A surface built from helices, with leucines, methionines and small glycines set among charged side chains, poses a double problem: a binder has to cover the nonpolar parts without stranding the polar groups beside them. The site on this phage tail assembly chaperone from Roseovarius was such a surface, and it extended onto neighbouring strands and loops. The binder was an antibody Fv.

Target sequence: MTSFRFNPRPTTWVTVRLNVPAEDGPQVQTFRAKFLILPQEERNRLGTLDGKAGLEQVWLDWQEIADVDGKPIPYSDALRAELLEFDYVLLGVADAYARAMMGIEAKN

Starting design: VH: EVKLVESGGGLVKPGGSLKLSCAASGFTNPFNRMSWVRQSPEKRLEWVAEVLQLFNLKYYPDTVTGRFTISRDNAKNILYLEMSSLRSEDTAMYYCTRGRFGGDPFGYSEYWGQGTLVTVSA VL: DILLTQSPASLSASVGETVTITCRASENIENNLAWYQQKQGKSPQLLVYNADNLEEGVPSRFSGSGSDTQFSLKINTLQPEDFGTYYCQHRFLNIVTFGGGTKLEIK

Folding the sequences together gives this model.
């Protein structure tokens, strides 16, 4: 029997869906994001921040982001900040975080 | 009990401004999506503004971009729509709506207020 | 831009009949479609989400179906309280559009 082991900073991997602008109209593209799971009070506090500032507190890592040649781009805080300047990225990442957190909270 | 009550509608001349309010109660979830949807006299529905509460993200369709601003007061649980440079085609019933962020019922307008009428006429 | 075309624009039917209303999308929208009912003098109410899921509290005589570009709302055994206007809506992230509506009148 394994004792309960409290992790004060649990994380989860979530698929992010983006509506990427393209010449022939928007395209859906995906990647994987690692999100910090926060206690209820800290999640409520995120509502007081702008989207980029809020997401930079909880978006910790990614997989499956590639450059135009298909070469994987490793996570960095600097590139995360650049990506979040694009509205379609900001919206898709925010959507993924909200969906991940809904499994923890009451429907209302 | 979830409740949305709009106010602030009225008669305004073209080029004028108006600020709508929506008092929300019964919402405790930070993942709320709040929106303004209008219905024209021809009964066409159009989404005109949205804010995701958690991230304070705001979006607008091209029809109102630069003229309408959504905002909220989280302490009072009030949603606002500031409208400027009003045109006759902005005449509509304005509904405050609430849904959750995401692709299931939480992403659609699950709750609607009774509406507040805005008439733009010379 | 995604366009939703509803048909018919209006429909008359008797209590007890079964009716079907359609919504056609200009692009493949998978199952990202909802149906709303608006009774005379009231605000819209959500009936169906994700094409075929009934919102809690909606009578089982309502059902949604379809995918991709072709969607239907079926109302079995029409009741007097079912008259009004029905709207389809598509949403994916910041893309939000409504159909033009179908007015259902009871004979």
């Amino acid at each position: 029997m394994t004792s309960f082991r409290f992790n004060p900073r649990p994380t989860t991997w979530v698929t992010v869906r983006l509506n990427v602008p393209a010449e022939d109209g928007p395209q859906v593209q995906t990647f994987r994001a690692k999100f910090l799971i926060l206690p209820q009070e800290e999640r409520n506090r995120l509502g007081t921040l702008d989207g980029k500032a809020g997401l930079e507190q909880v978006w910790l890592d990614w997989q499956e982001i590639a450059d135009v040649d298909g070469k994987p781009i490793p996570y960095s805080d600097a590139l995360r900040a650049e990506l979040l300047e694009f509205d379609y990225v900001l919206l898709g990442v925010a959507d993924a975080y909200a969906r991940a957190m809904m499994g923890i909270e009451a429907k209302n | 009990e979830v409740k949305l009550v709009e106010s602030g509608g009225g008669l305004v001349k073209p080029g004028g401004s108006l600020k709508l309010s929506c008092a929300a109660s019964g919402f405790t979830n930070p993942f709320n999506r709040m929106s303004w949807v209008r219905q024209s006299p021809e009964k066409r529905l159009e989404w005109v503004a949205e804010v995701l509460q958690l991230f304070n993200l705001k979006y607008y369709p091209d029809t109102v971009t630069g003229r309408f601003t959504i905002s909220r007061d989280n302490a009072k649980n009030i949603l606002y729509l500031e409208m400027s440079s009003l045109r006759s085609e902005d005449t509509a019933m304005y509904y405050c709506t609430r849904g959750r962020f995401g692709g299931d019922p939480f992403g659609y307008s699950e709750y609607w207020g009774q509406g507040t009428l805005v008439t733009v006429s010379a | 831009d995604i366009l939703l075309t509803q048909s018919p624009a209006s429909l008359s039917a008797s209590v007890g009949e079964t009716v079907t209303i359609t919504c056609r999308a200009s692009e493949n929208i998978e199952n990202n479609l909802a149906w709303y009912q608006q009774k005379q003098g009231k605000s819209p109410q959500l009936l169906v989400y994700n094409a075929d899921n009934l919102e809690e509290g909606v009578p089982s005589r309502f059902s949604g179906s379809g995918s991709d570009t072709q969607f239907s709302l079926k109302i079995n055994t029409l009741q007097p309280e079912d008259f009004g206007t029905y709207y389809c809506q598509h949403r994916f992230l910041n893309i939000v559009t409504f159909g033009g509506g179908t007015k259902l009148e009871i004979k």

None of these antibodies was made or assayed; every structure and binding effect is a prediction. Numbering runs sequentially along each chain and follows no antibody scheme. Binder residues are marked HC (heavy chain) or LC (light chain), and unmarked residues belong to the target.

The first design combined HC P30Q in CDR-H1 with LC F92Q in CDR-L3, and computed binding went up sharply. LC Phe92 had lain against Arg17, Asn19 and Val28 on the target's strands. The glutamine kept the Val28 contact, hydrogen-bonded to Arg17 and used its backbone to bond to Asn19. An amide plausibly suited this polar patch better than a phenyl ring. Nearby, LC Glu30 gained a salt bridge with Arg17 and LC Ile95 reached Pro26, while HC Phe106 picked up Leu91. HC Gln30 only grazed Asn44, whereas the proline had rested on Glu105. The contacts pointed toward the light chain, although the swaps were not tested separately. Both were carried forward in what became the current lead.

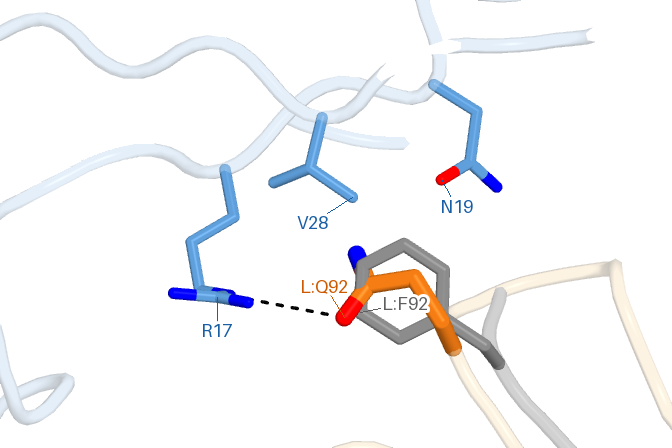
LC F92Q beside Arg17, Asn19 and Val28, with the old side chain in gray, the new one in orange and target residues in blue. Only one of the repeated predictions is pictured each time, with dashes for its possible hydrogen bonds; the description keeps to bonds found in a majority of the models.

HC Q30N with HC G103F gave a poorer predicted binder. The shorter amide hydrogen-bonded to Asn44, the new CDR-H3 phenylalanine lay against the target's own Gly103, and HC Arg33 formed a salt bridge with Asp95. However, HC Phe106 came away from Leu91 and Asp95. Replacing a flexible glycine may have reshaped the loop at a cost the new contacts did not repay.

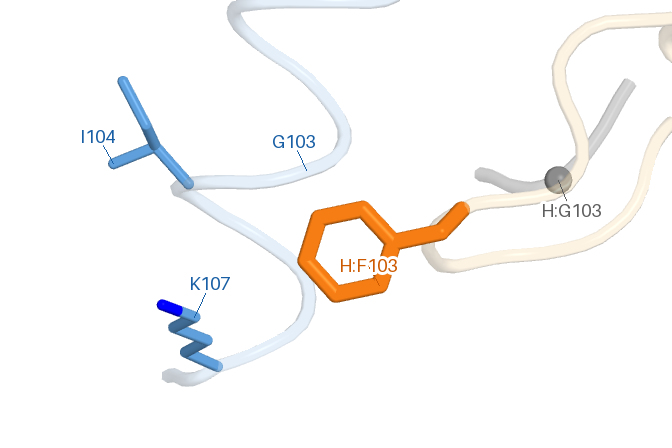
HC G103F near the target's Gly103, Ile104 and Lys107.

With HC G103L and HC D104M, both in CDR-H3, the modelled interface deteriorated badly. The leucine reached Ala106, where the glycine had only brushed Ile104, but the methionine found no lasting partner and gave up the aspartate's faint contact with Arg99. Leu91 lost both HC Phe106 and LC Leu93. New polar links from HC Gln30 and HC Arg33 did not compensate. Again, a bulky replacement for HC Gly103 accompanied poorer coverage of Leu91.

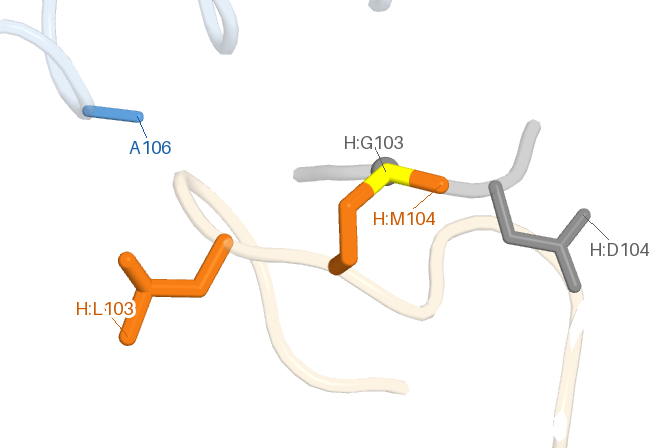
HC G103L and HC D104M near Ala106, with the old binder laid onto the new pose.

The CDR-H2 pair HC L54F and HC F55H underperformed severely in silico. No reliable pose emerged, so only the old contacts could be read. HC Leu54 had covered Tyr97 and Ala98, and HC Phe55 had nestled among Leu46, Gly51, Gly54, Leu55, Ala94 and Tyr97. Glycines leave room for a broad ring to approach a helix closely. A smaller, more polar histidine probably filled that space poorly, though crowding by the neighbouring phenylalanine was also possible.

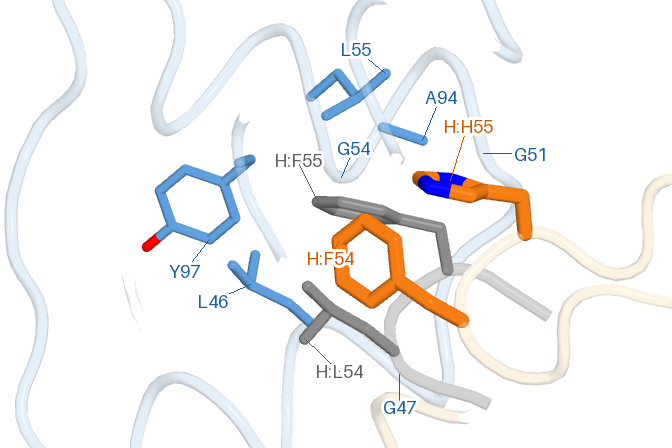
HC L54F and HC F55H with the target region around Leu46, Gly51, Gly54, Leu55 and Tyr97.

Computed binding went down for a design carrying HC L54I, HC L57F, HC F101V and LC N32E. The isoleucine held Tyr97 but no longer covered Ala98, and the larger ring at HC 57 merely kept the existing Leu90 contact. The valine hardly reached Met102, on which HC Phe101 had rested, and the glutamate stayed at the fringe of Arg17 without forming a salt bridge. HC Phe106 also left Leu91. These small packing losses may have added up, but no single swap could be blamed.

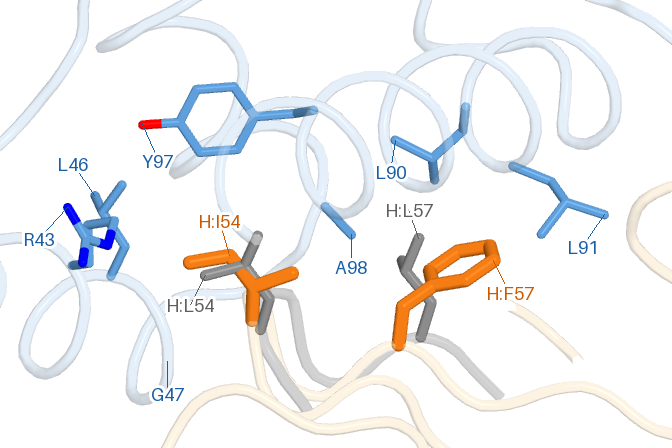
HC L54I and HC L57F near Leu90, Leu91, Tyr97 and Ala98.

HC F55W together with LC I95R left predicted binding about level. The tryptophan spread onto Gly47 and Asp50 and hydrogen-bonded to the Leu46 backbone, something phenylalanine's ring cannot do, although it lost Tyr97. The arginine preserved the isoleucine's contacts with Asn19 and Pro26 and added a bond to the Pro26 backbone. Meanwhile HC Leu54, HC Leu57 and HC Phe106 slipped off Ala98, Leu90 and Leu91, respectively. Gains and losses appeared to cancel, and the current lead was kept.

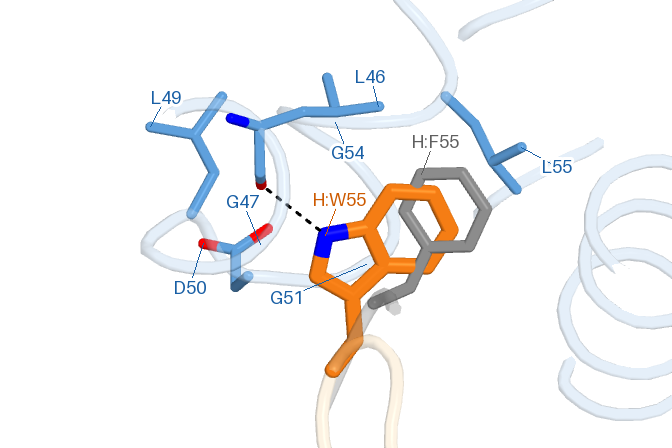
HC F55W against Leu46, Gly47, Asp50, Gly51, Gly54 and Leu55.

Two CDR-L3 swaps, LC Q92G and LC I95Q, produced a much poorer predicted binder, with no dependable placement on the target. Glycine removed the side chain that had bonded to Arg17 and touched Val28, and glutamine replaced the nonpolar group lying on Asn19 and Pro26. Changing both may have left this loop too little hold on the strands.

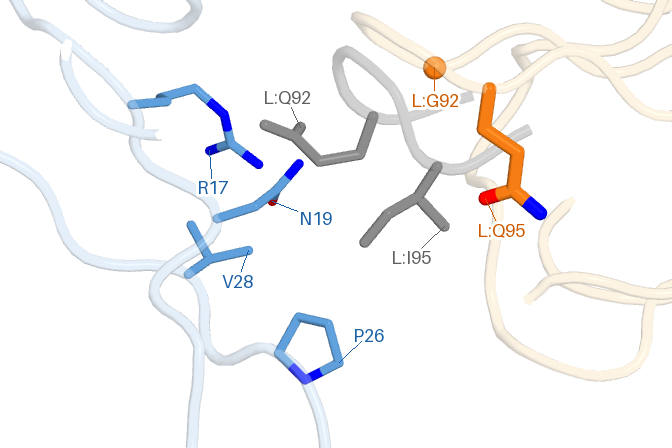
LC Q92G and LC I95Q with Arg17, Asn19, Pro26 and Val28.

Next came HC G102S, HC P105D, LC Q92S and LC I95Q, and computed binding fell steeply. The aspartate made a salt bridge and a backbone hydrogen bond with Arg99, where the proline had simply packed, while HC Ser102 barely reached that arginine. On the light chain, neither new residue kept a stable contact, and the bridge from LC Glu30 to Arg17 disappeared. HC Phe106 shifted from Leu91 and Asp95 to Arg17. Even with HC Arg33 also pairing with Asp95, the new salt bridges seemed unable to offset the loosened light chain.

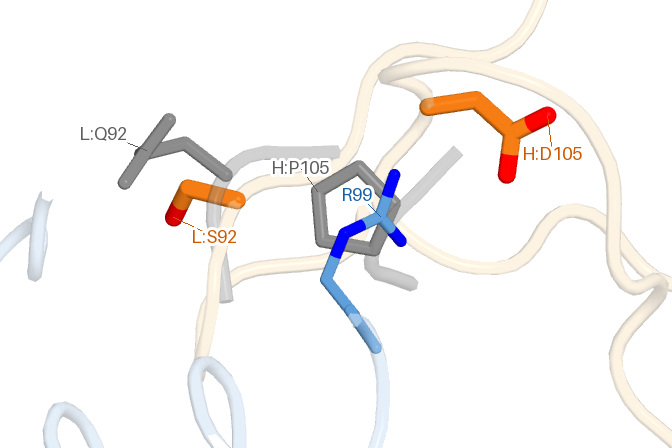
HC P105D and LC Q92S, with Arg99 drawn and the old binder laid onto the new pose.

A design bearing HC F55H, HC G102F, LC L93Y and LC I95D fared far worse in silico, and its pose was too uncertain to interpret. LC Leu93 had fitted against Asn19, Leu91, Gly92 and Asp95, perhaps too snugly for a tyrosine. The other swaps put a charge where LC Ile95 had met Pro26, a ring in place of a CDR-H3 glycine, and histidine on the nonpolar helical patch again. Any of them could have contributed.

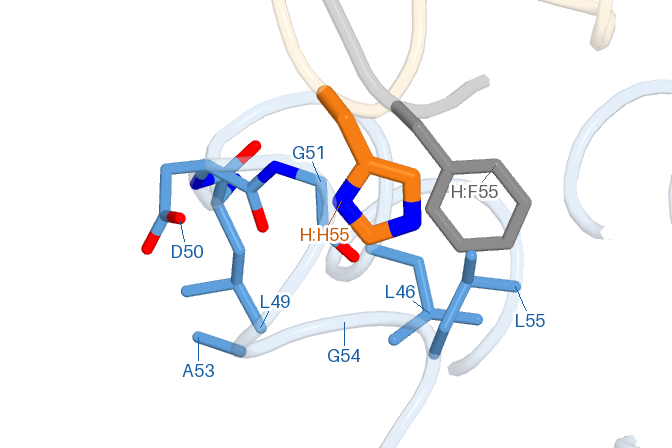
HC F55H near Leu46, Gly51, Gly54 and Leu55, with the variant laid onto the earlier design's pose.

The modelled interface deteriorated markedly with HC L54W and HC N56M. The tryptophan kept Tyr97, reached Gly47 and hydrogen-bonded to the Arg43 backbone, but gave up Ala98. The methionine made no lasting contact, where the asparagine had skimmed Gly47. HC Arg33 gained Asp95 and HC Phe106 lost Leu91. These contacts did not explain so large a drop.

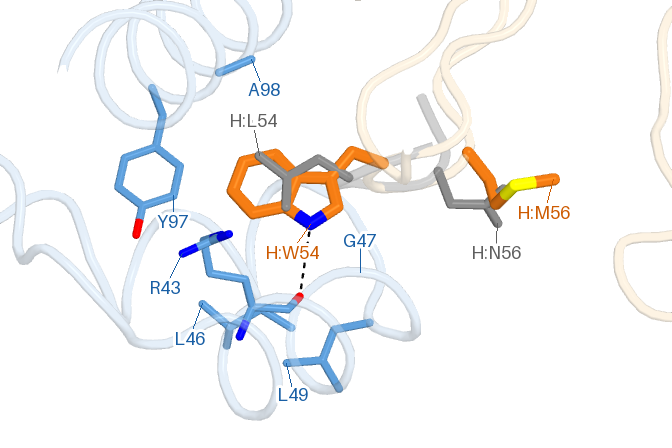
HC L54W and HC N56M near Arg43, Gly47, Tyr97 and Ala98.

Four heavy-chain swaps, HC F31Y, HC F55W, HC F101V and HC G107L, together outperformed the current lead in silico. HC Phe31 had rested on Met101 and Met102. Tyrosine kept both, added Ala98 and Glu105, and hydrogen-bonded to Arg43, a good match for a nonpolar patch with a charged rim. HC Trp55 again bonded to the Leu46 backbone and this time retained Tyr97. The valine left Met102, and it and the new leucine made only glancing contacts. Elsewhere, HC Phe27 met Asn108, HC Gln30 bonded to the Arg43 backbone and HC Arg33 paired with Asp95.

The same three packing contacts vanished as in the earlier HC F55W design, so even the recurrent loss of Leu91 by HC Phe106 could be tolerated. The two aromatic swaps offered the likeliest explanation for the gain, though neither was isolated. All four were carried forward as the current lead.

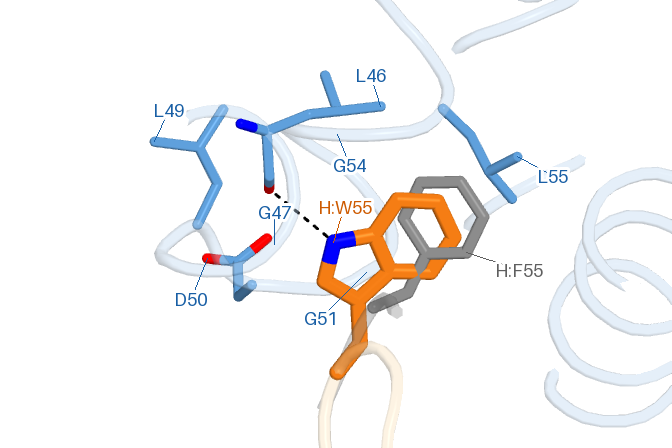
HC F55W beside Leu46, Gly47, Asp50, Gly51, Gly54 and Leu55.

HC Y31L with LC E56I lowered computed binding. Leucine still covered Ala98, Met101 and Met102, but lost Glu105 and the hydrogen bond to Arg43. In CDR-L2, the isoleucine made no stable contact, where the glutamate had been just within reach of Lys107. HC Phe27 and HC Leu57 also let go of Asn108 and Leu91, despite some new CDR-L3 contacts. Nonpolar bulk alone seemed insufficient at HC 31.

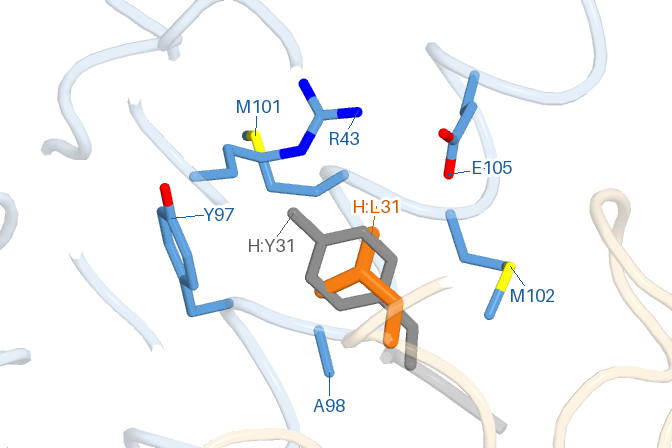
HC Y31L among Arg43, Ala98, Met101, Met102 and Glu105.

Pairing HC N29S with HC Y31F likewise made a poorer predicted binder. The serine hydrogen-bonded to Glu105, which the asparagine had hardly reached, and the phenylalanine packed broadly, even against Arg43 and Tyr97. Without a hydroxyl, however, it could not hydrogen-bond to Arg43. HC Trp55 lost Tyr97, and HC Phe27 lost Asn108. Both replacements of the tyrosine thus suggested that its hydroxyl mattered, although each came with a second swap.

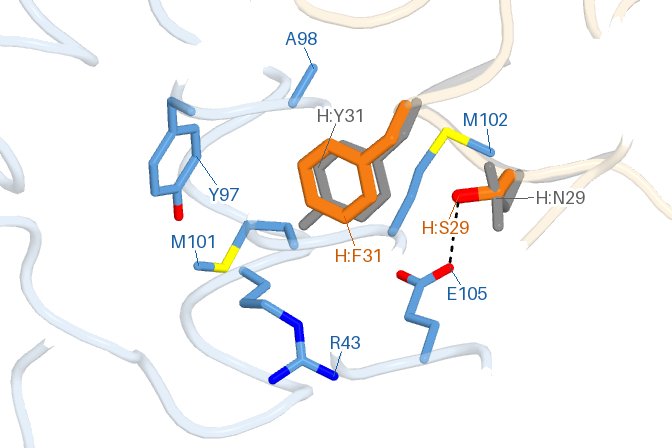
HC Y31F and HC N29S near Arg43, Tyr97, Met101, Met102 and Glu105.

Computed binding dropped heavily with HC R100N, HC G102S, HC F106L and LC N94R, and no trustworthy pose was found. HC Arg100 had sat close to the like-charged Lys107, so removing its charge might have been expected to help. But the design also shrank the ring lying on Arg99, replaced a loop glycine and removed the amide that bonded to Asn19. The individual effects could not be separated.

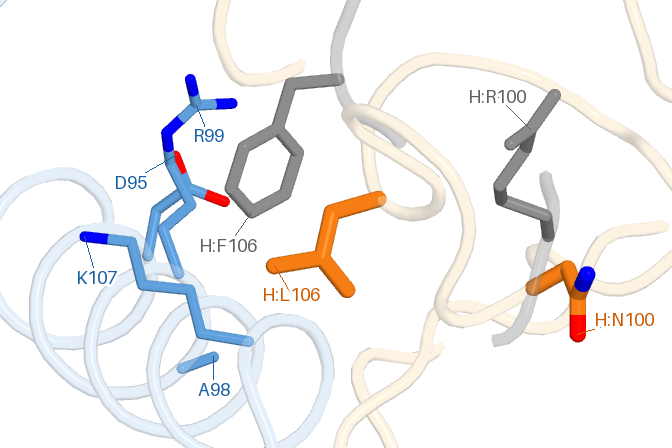
HC F106L and HC R100N with Asp95, Ala98, Arg99 and Lys107.

HC Q30H and LC I95E underperformed by a wide margin in silico. The histidine only brushed Asn44 and lost the glutamine's bond to the Arg43 backbone. The glutamate kept Pro26 but left Asn19, placing a charge where a hydrocarbon had packed. HC Tyr31 slipped from Glu105, HC Phe27 from Asn108 and HC Leu57 from Leu91. A few contacts formed elsewhere, but both ends of the interface appeared to have loosened.

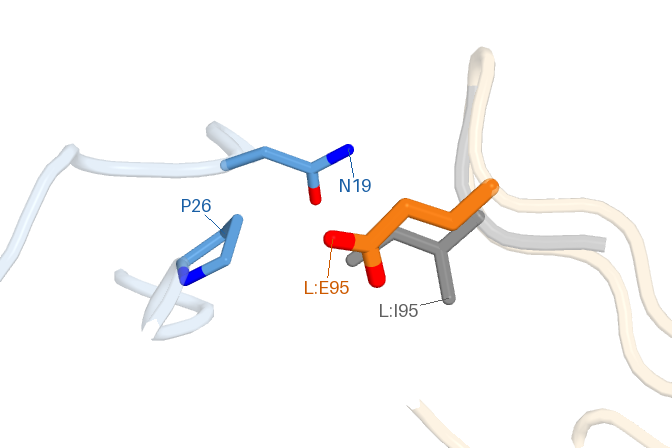
LC I95E beside Asn19 and Pro26.

The best design overall therefore carried HC P30Q, HC F31Y, HC F55W, HC F101V, HC G107L and LC F92Q. It was a much better predicted binder than the starting design, and its interface was modelled with confidence.

Final design: VH: EVKLVESGGGLVKPGGSLKLSCAASGFTNQYNRMSWVRQSPEKRLEWVAEVLQLWNLKYYPDTVTGRFTISRDNAKNILYLEMSSLRSEDTAMYYCTRGRVGGDPFLYSEYWGQGTLVTVSA VL: DILLTQSPASLSASVGETVTITCRASENIENNLAWYQQKQGKSPQLLVYNADNLEEGVPSRFSGSGSDTQFSLKINTLQPEDFGTYYCQHRQLNIVTFGGGTKLEIK

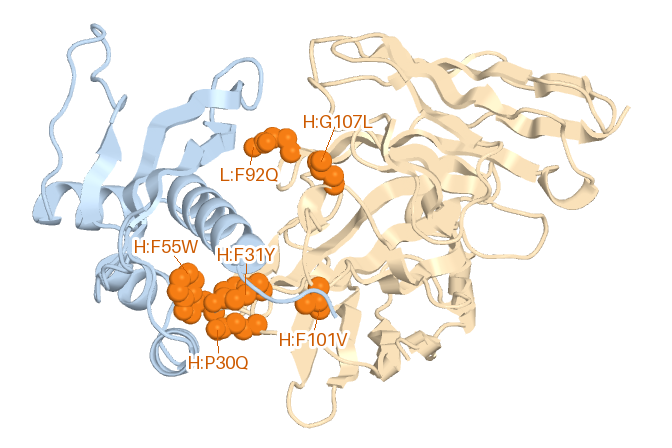
The whole final complex, with the target in pale blue, the binder in pale orange and the side chains that differ from the start as orange spheres.

Taken together, the predictions favored three anchors. One was a large aromatic at HC 55, tryptophan or phenylalanine, over the glycine-rich patch around Leu46 and Leu55, with HC Leu54 beside it on Tyr97. Another was tyrosine at HC 31, covering Met101 and Met102 while bonding to Arg43, supported by HC Gln30. The third was CDR-L3 on the strands, with glutamine at LC 92 meeting Arg17 and Asn19, leucine at LC 93, and a side chain at LC 95 able to lie along both Asn19 and Pro26, as isoleucine and arginine did. Salt bridges to Arg17 and Asp95 complemented these anchors, though the Asp95 bridge also appeared in poorer designs.

Because swaps always came in groups, the cautions remained inferences. The predictions disfavored histidine at HC 55, aromatics at HC 54, bulk at HC 103, replacement of HC Gly102, very small residues at LC 92, and glutamine or acidic residues at LC 95. They favored polar contacts added on top of well-preserved packing, and an extra hydrogen bond or salt bridge was seldom enough without it.